Mutating a nanobody against a Rieske protein

The target is a Rieske 2Fe-2S domain-containing protein from Betaproteobacteria.

Target sequence: MPWKKVCSLNDLEKDQIAEFDVQGVLVAVVRGENQPVVIPPMCPHLEEPLCEGVCDGRTLTCHKHLWQWDLETGNPMGLAQKPLKRYDSKVEGDTLFALIDQEILYDYE

Starting nanobody, our first baseline: QVQLQESGGGLVQAGGSLRLSCAASGRTFSLRQMGWFRQAPGKEREFVAAVSYYGVKIYYADSVKGRFTISRDNAKNTVFLQMNSLKPEDTAVYYCAGKRLFGGKLGEEEFDYWGKGTQVTVSS

Modelled complex:
Amino acid sequence: MPWKKVCSLNDLEKDQIAEFDVQGVLVAVVRGENQPVVIPPMCPHLEEPLCEGVCDGRTLTCHKHLWQWDLETGNPMGLAQKPLKRYDSKVEGDTLFALIDQEILYDYE
Amino acid sequence: QVQLQESGGGLVQAGGSLRLSCAASGRTFSLRQMGWFRQAPGKEREFVAAVSYYGVKIYYADSVKGRFTISRDNAKNTVFLQMNSLKPEDTAVYYCAGKRLFGGKLGEEEFDYWGKGTQVTVSS
């Protein structure tokens, strides 16, 4: 299974949303109150970058239409009508890894 | 491929103002952050300001907070630096820079694209 290095935990502050290129696959990493979450960089609603959004420890809010998700489960909250897809991730030492077999994409029909 | 071109530099007296512009061309919609750096003679190039694509995330060096304002006009593919209350220590070559990915680190090594620079000279 293709576990790939995403970043060092030292590259992340609490509630920070940052983007990384993992061997040609762009991802966003959100460090809330729990383990970092690795996600596709674009909002499930529209192709808008989630890095412009806000994390408040547990909830990710997209900046454009204020859709929200629970970071730990991916469950939609408030106005959101689609779940937040996530890559499986793990931390070994100070390094965050994600299981990236293929890029996760949303269908915007 | 992205190209950046600064303009608006010049000579100004202390206390004055200048507005720098950075015109971007190429695949500019992929730049998640843009910013300004400066380099005074004999010193290392230092961070000045950065702004995210939609302007929601804005960062300033402590030495310029309250005096400089960064903004971005995506319709014109242009980033601006409004510099007010200029001091002789602001004298430097100012560089526009672009970053493909949004991230927490804002050192010069994190930026992918650079302009050629524009001279700002503040006389006492």

All structures and mutation effects here are inferred from computational predictions, not measured.

1. Swap in R32N, F102D and G104F, and the nanobody is predicted to bind far more weakly. In the baseline, R32 forms a salt bridge with target E19, while F102 rests against target I17, E19 and C51. The variant cannot be placed reliably, perhaps because it removes a positive charge and adds a negative one beside that glutamate.

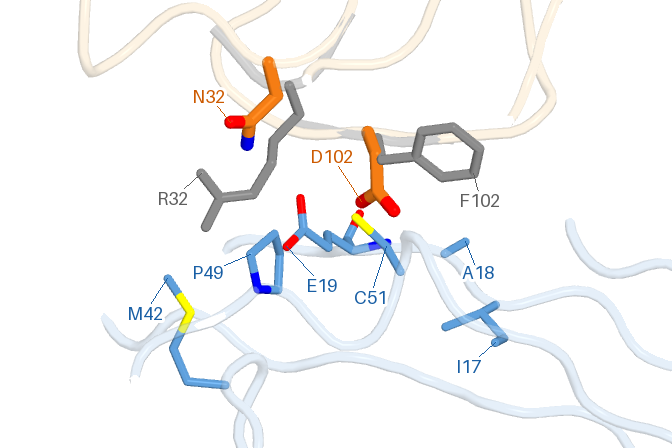
F102D and R32N overlaid on the baseline pose, with old side chains gray, new ones orange and target residues, including I17, E19 and C51, blue. Dashes in these pictures mark polar contacts in a single prediction; the discussion ignores those that don't recur across predictions.

2. The variant with R32Y, V56I and F102Y is modelled as a much weaker binder than the baseline. No dependable pose emerges. Position 102 stays aromatic, but a tyrosine at 32 cannot replace the salt bridge to target E19, which may contribute.

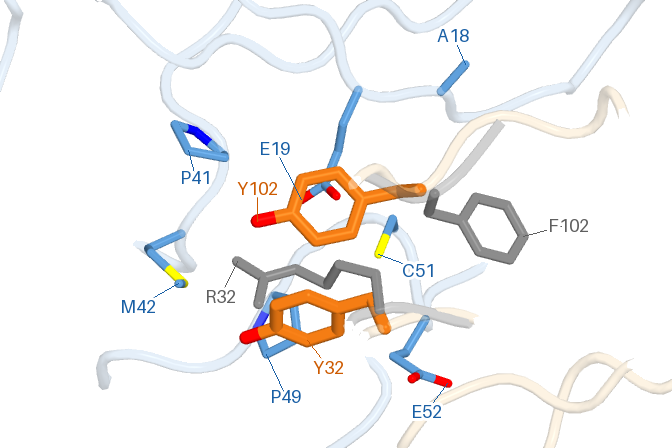
F102Y and R32Y overlaid on the baseline pose near target E19, M42 and C51.

3. According to the prediction, the Y54H, R100V and F102P variant binds far worse than the baseline. Its placement is uncertain. Valine cannot keep R100's salt bridge to target D21, and proline could disturb the backbone hydrogen bonding between F102 and target E19.

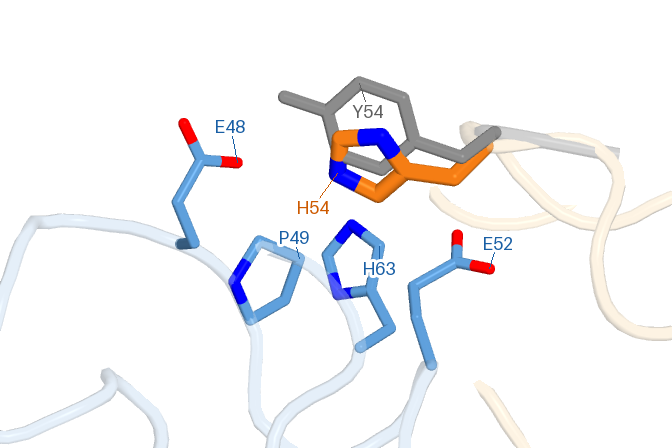
Y54H overlaid on the baseline pose near target E48, P49, E52 and H63.

4. Together, R32L, Y53R and Y54R are predicted to roughly preserve affinity, so the baseline stays. L32 lets go of target E19, but R53 takes over that salt bridge, and R54 forms another with target E48. Binder L101 loses touch with target L26. Gains and losses seem to cancel.

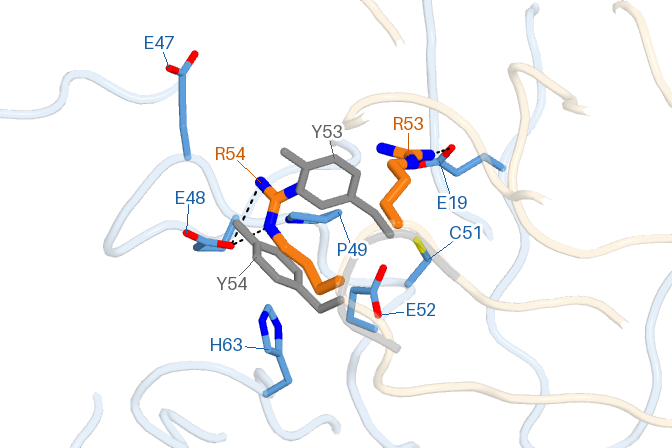
Y54R and Y53R beside target E19, E48, P49 and E52.

5. Introduce R32F and R100N, and the expected binding ends up far weaker. The arginines that pair with target E19 and D21 both become neutral, which plausibly explains why the model finds no convincing arrangement.

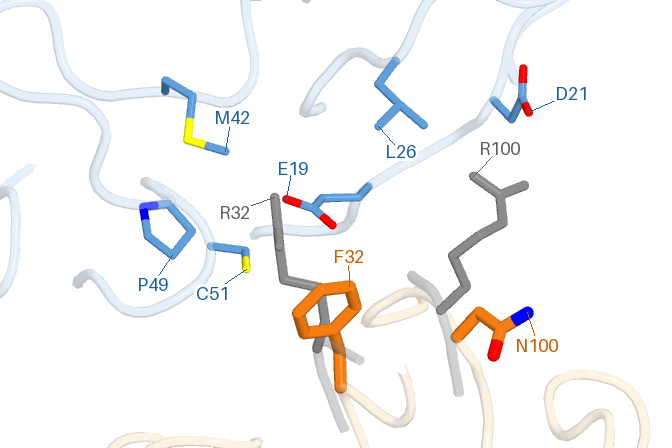
R32F and R100N with target E19, D21 and L26.

6. As a variant of the baseline, Y54R alone is predicted to be a far stronger binder. The tyrosine's hydrogen bond to target E48 becomes a salt bridge, while binder V56 settles against target E52 and H63, and binder K57 against E52. A long, positive side chain appears to suit this acidic loop, suggesting that the other two mutations in variant 4 offset its benefit. This becomes the baseline.

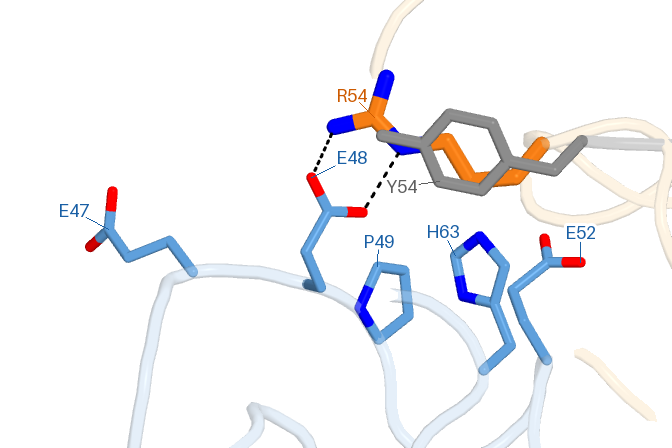
Y54R beside target E47, E48, E52 and H63.

7. The prediction has the G103S and G104E variant binding better than the baseline. E104 lies against target Q16, which the glycine only grazes, while S103 just brushes target A18. The added packing may help, as may a stiffer loop with two fewer glycines. We carry both mutations forward without knowing their separate effects.

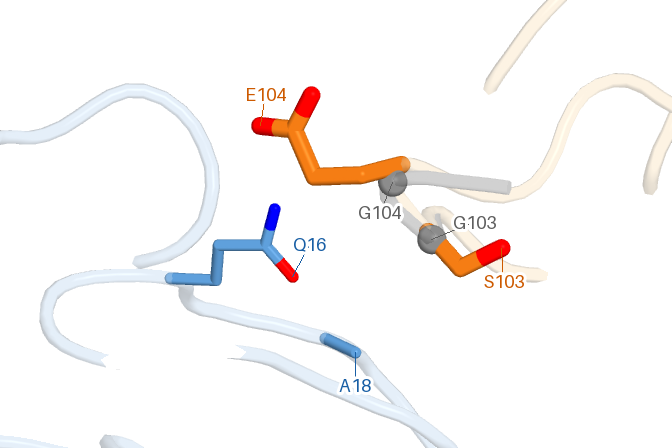
G104E and G103S beside target Q16 and A18.

8. Compared with the baseline, S52T, L101F and F102L are predicted to reduce affinity sharply. Before mutation, S52 hydrogen-bonds to target E52, and L101 nestles among target E19, F20, D21 and L26. Positions 101 and 102 stay hydrophobic, so shape may matter, but there is no trustworthy pose to check.

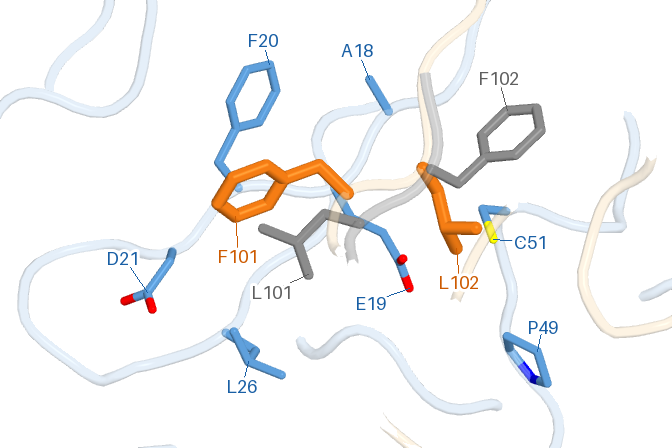
L101F and F102L overlaid on the baseline pose near target E19, F20, L26 and C51.

9. Swap in L101K, and the nanobody is a far weaker binder in the model, with no well-defined position on the target. Although target E19 and D21 are acidic, the leucine also touches target F20 and L26. That nonpolar surface probably accommodates a charge poorly.

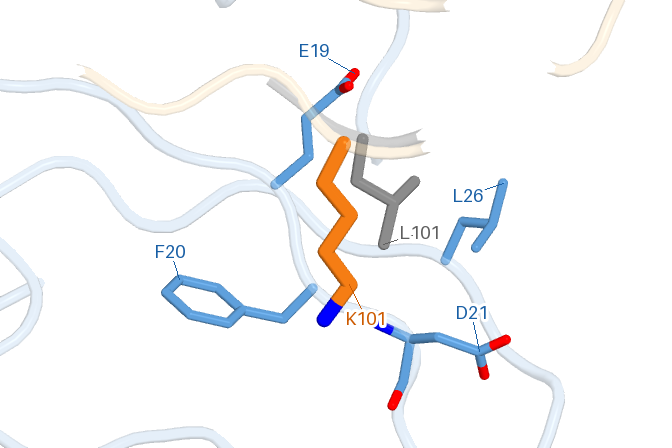
L101K overlaid on the baseline pose near target E19, F20, D21 and L26.

10. As a variant of the baseline, Y59V is computed to be a much weaker binder. The complex becomes uncertain even though Y59 has no consistent contact with the target, so the contacts do not explain this result.

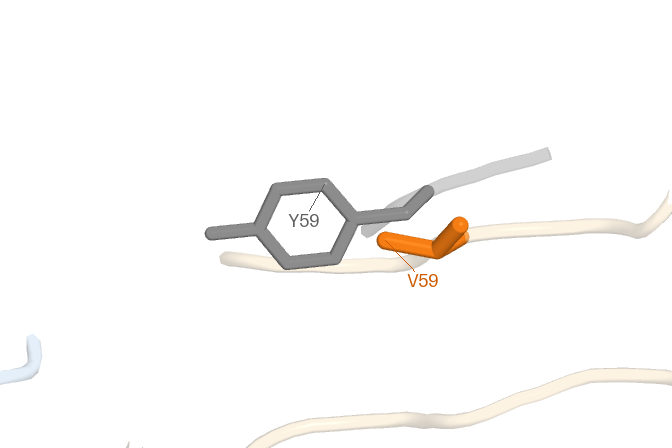
Y59V, with no target residue close enough to be drawn.

11. According to the prediction, the Y53W, V56W and Y59V variant binds better than the baseline. W53 adds packing against target P49, W56 covers target E52 and H63 as the valine does, and both keep their backbone hydrogen bonds to E52. V59 makes no lasting contact. Given variant 10, the tryptophans together appear to more than compensate for Y59V, perhaps through their broad rings. All three mutations enter the baseline.

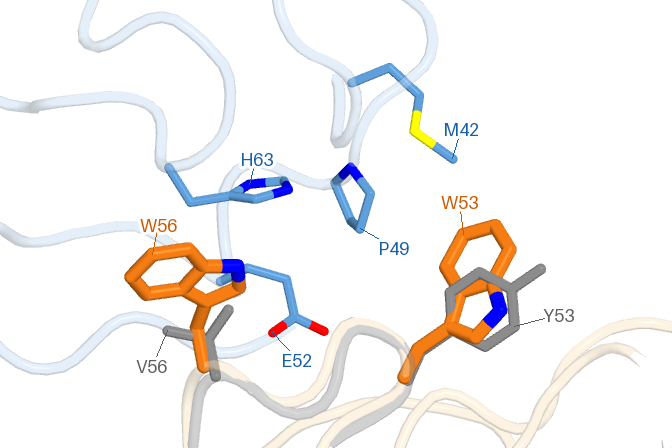
V56W and Y53W beside target M42, P49, E52 and H63.

12. K57N with F102E is predicted to cut affinity far below the baseline's, leaving no credible pose. Asparagine may be too short for K57's hydrogen bonds to the backbone of target C51 and G53. Glutamate at 102 would also replace a nonpolar ring with a like charge next to target E19.

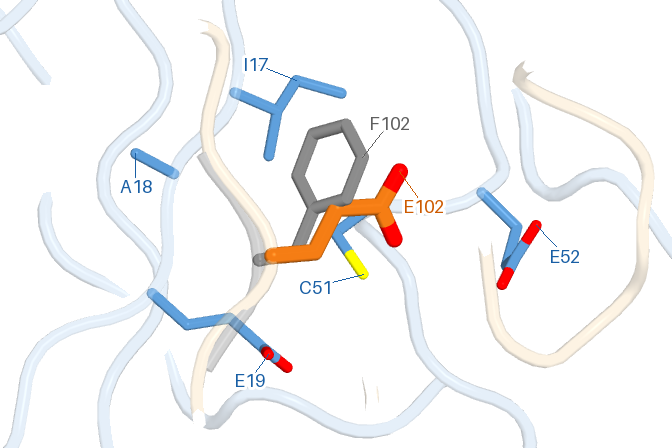
F102E overlaid on the baseline pose near target I17, E19 and C51.

13. Put in R54K and F102L, and predicted binding ends up far weaker. Lysine keeps the charge but may not reproduce arginine's fit against target E48, and leucine offers target I17 and C51 less surface. With two mutations and an unresolved pose, we cannot assign the loss to either.

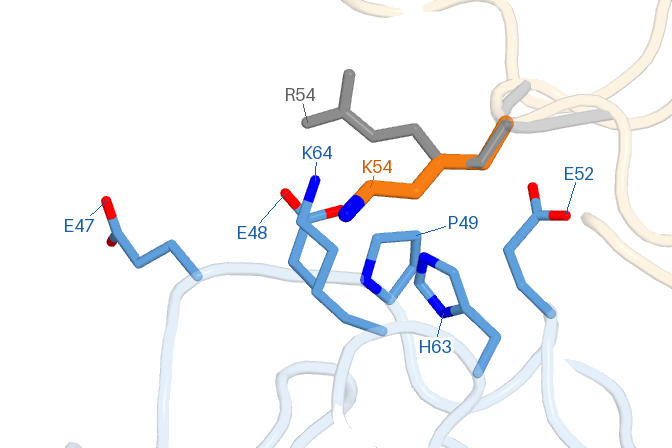
R54K overlaid on the baseline pose near target E48, P49, E52 and H63.

14. The variant carrying R32S and S52G is expected to be a much weaker binder than the baseline. The model cannot settle on a complex, plausibly because both the arginine that pairs with target E19 and the hydroxyl that bonds to target E52 are gone.

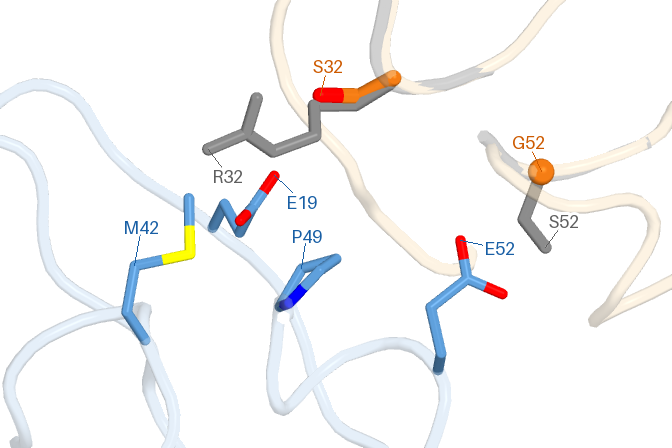
R32S and S52G overlaid on the baseline pose near target E19 and E52.

15. In the prediction, the R54Y reversion binds far worse than the baseline. Tyrosine still touches target P49 and E52, but the salt bridge to target E48 and the packing against H63 disappear, and binder W53 loses target P49. This supports our reading of variant 6, now with the tryptophans present.

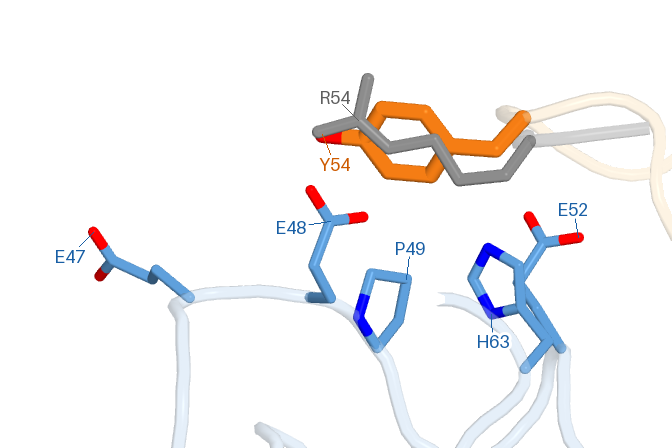
R54Y beside target E48, P49, E52 and H63.

16. R32N and S103R, compared with the baseline, are predicted to reduce affinity greatly. No reliable pose results. Net charge is unchanged, but an arginine leaves target E19 and one appears at a position that only skims target A18, suggesting that the charge's location matters.

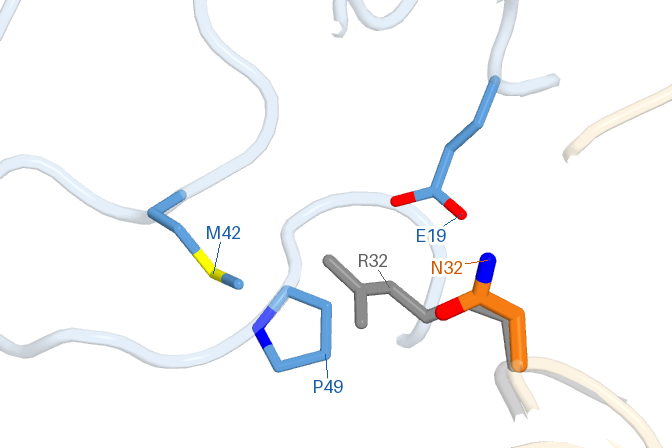
R32N overlaid on the baseline pose near target E19, M42 and P49.

17. Swap in R100K, L101F and S103L, and the modelled binding is far weaker. K100 loses the arginine's salt bridge and packing with target D21. Target F20 now touches binder L103 instead of position 101, and binder E104 gains a hydrogen bond to target Q16. These new contacts apparently cannot make up for the lost ones.

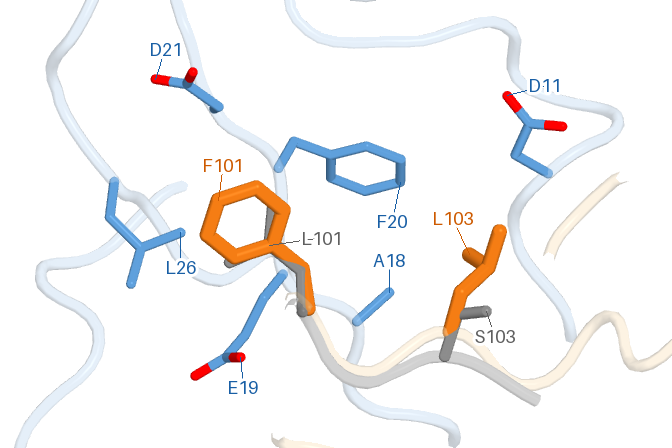
L101F and S103L beside target E19, F20, D21 and L26.

The best design is variant 11, which carries Y53W, Y54R, V56W, Y59V, G103S and G104E and is predicted to bind far better than the starting nanobody.

Final sequence: QVQLQESGGGLVQAGGSLRLSCAASGRTFSLRQMGWFRQAPGKEREFVAAVSWRGWKIVYADSVKGRFTISRDNAKNTVFLQMNSLKPEDTAVYYCAGKRLFSEKLGEEEFDYWGKGTQVTVSS

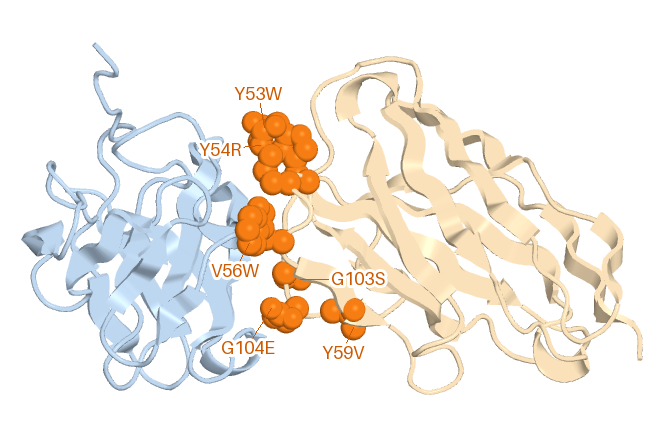
The final complex, with the target pale blue, the nanobody pale orange and side chains that differ from the start as orange spheres.

So what does this target want? The predictions favor positive side chains matched to particular acids: binder R32, R54, R100 and K105 opposite target E19, E48, D21 and D11, respectively. Evidence is clearest for R54, tested alone in both directions, while K105 is untested.

Around those pairs, they favor tryptophans at binder positions 53 and 56 against target P49, E52 and H63, with binder S52 and K57 supplying hydrogen bonds. In CDR3, they favor hydrophobic L101 and F102, followed by the S103 and E104 pair. Every variant replacing F102 fares far worse, although none changes it alone.

The predictions argue against a lysine at 101, Y59V without the tryptophans, and leaving target E19, D21 or E48 without a positive partner. Even conservative swaps deserve caution, since combinations that preserve charge and hydrophobic character still lose much of their predicted affinity.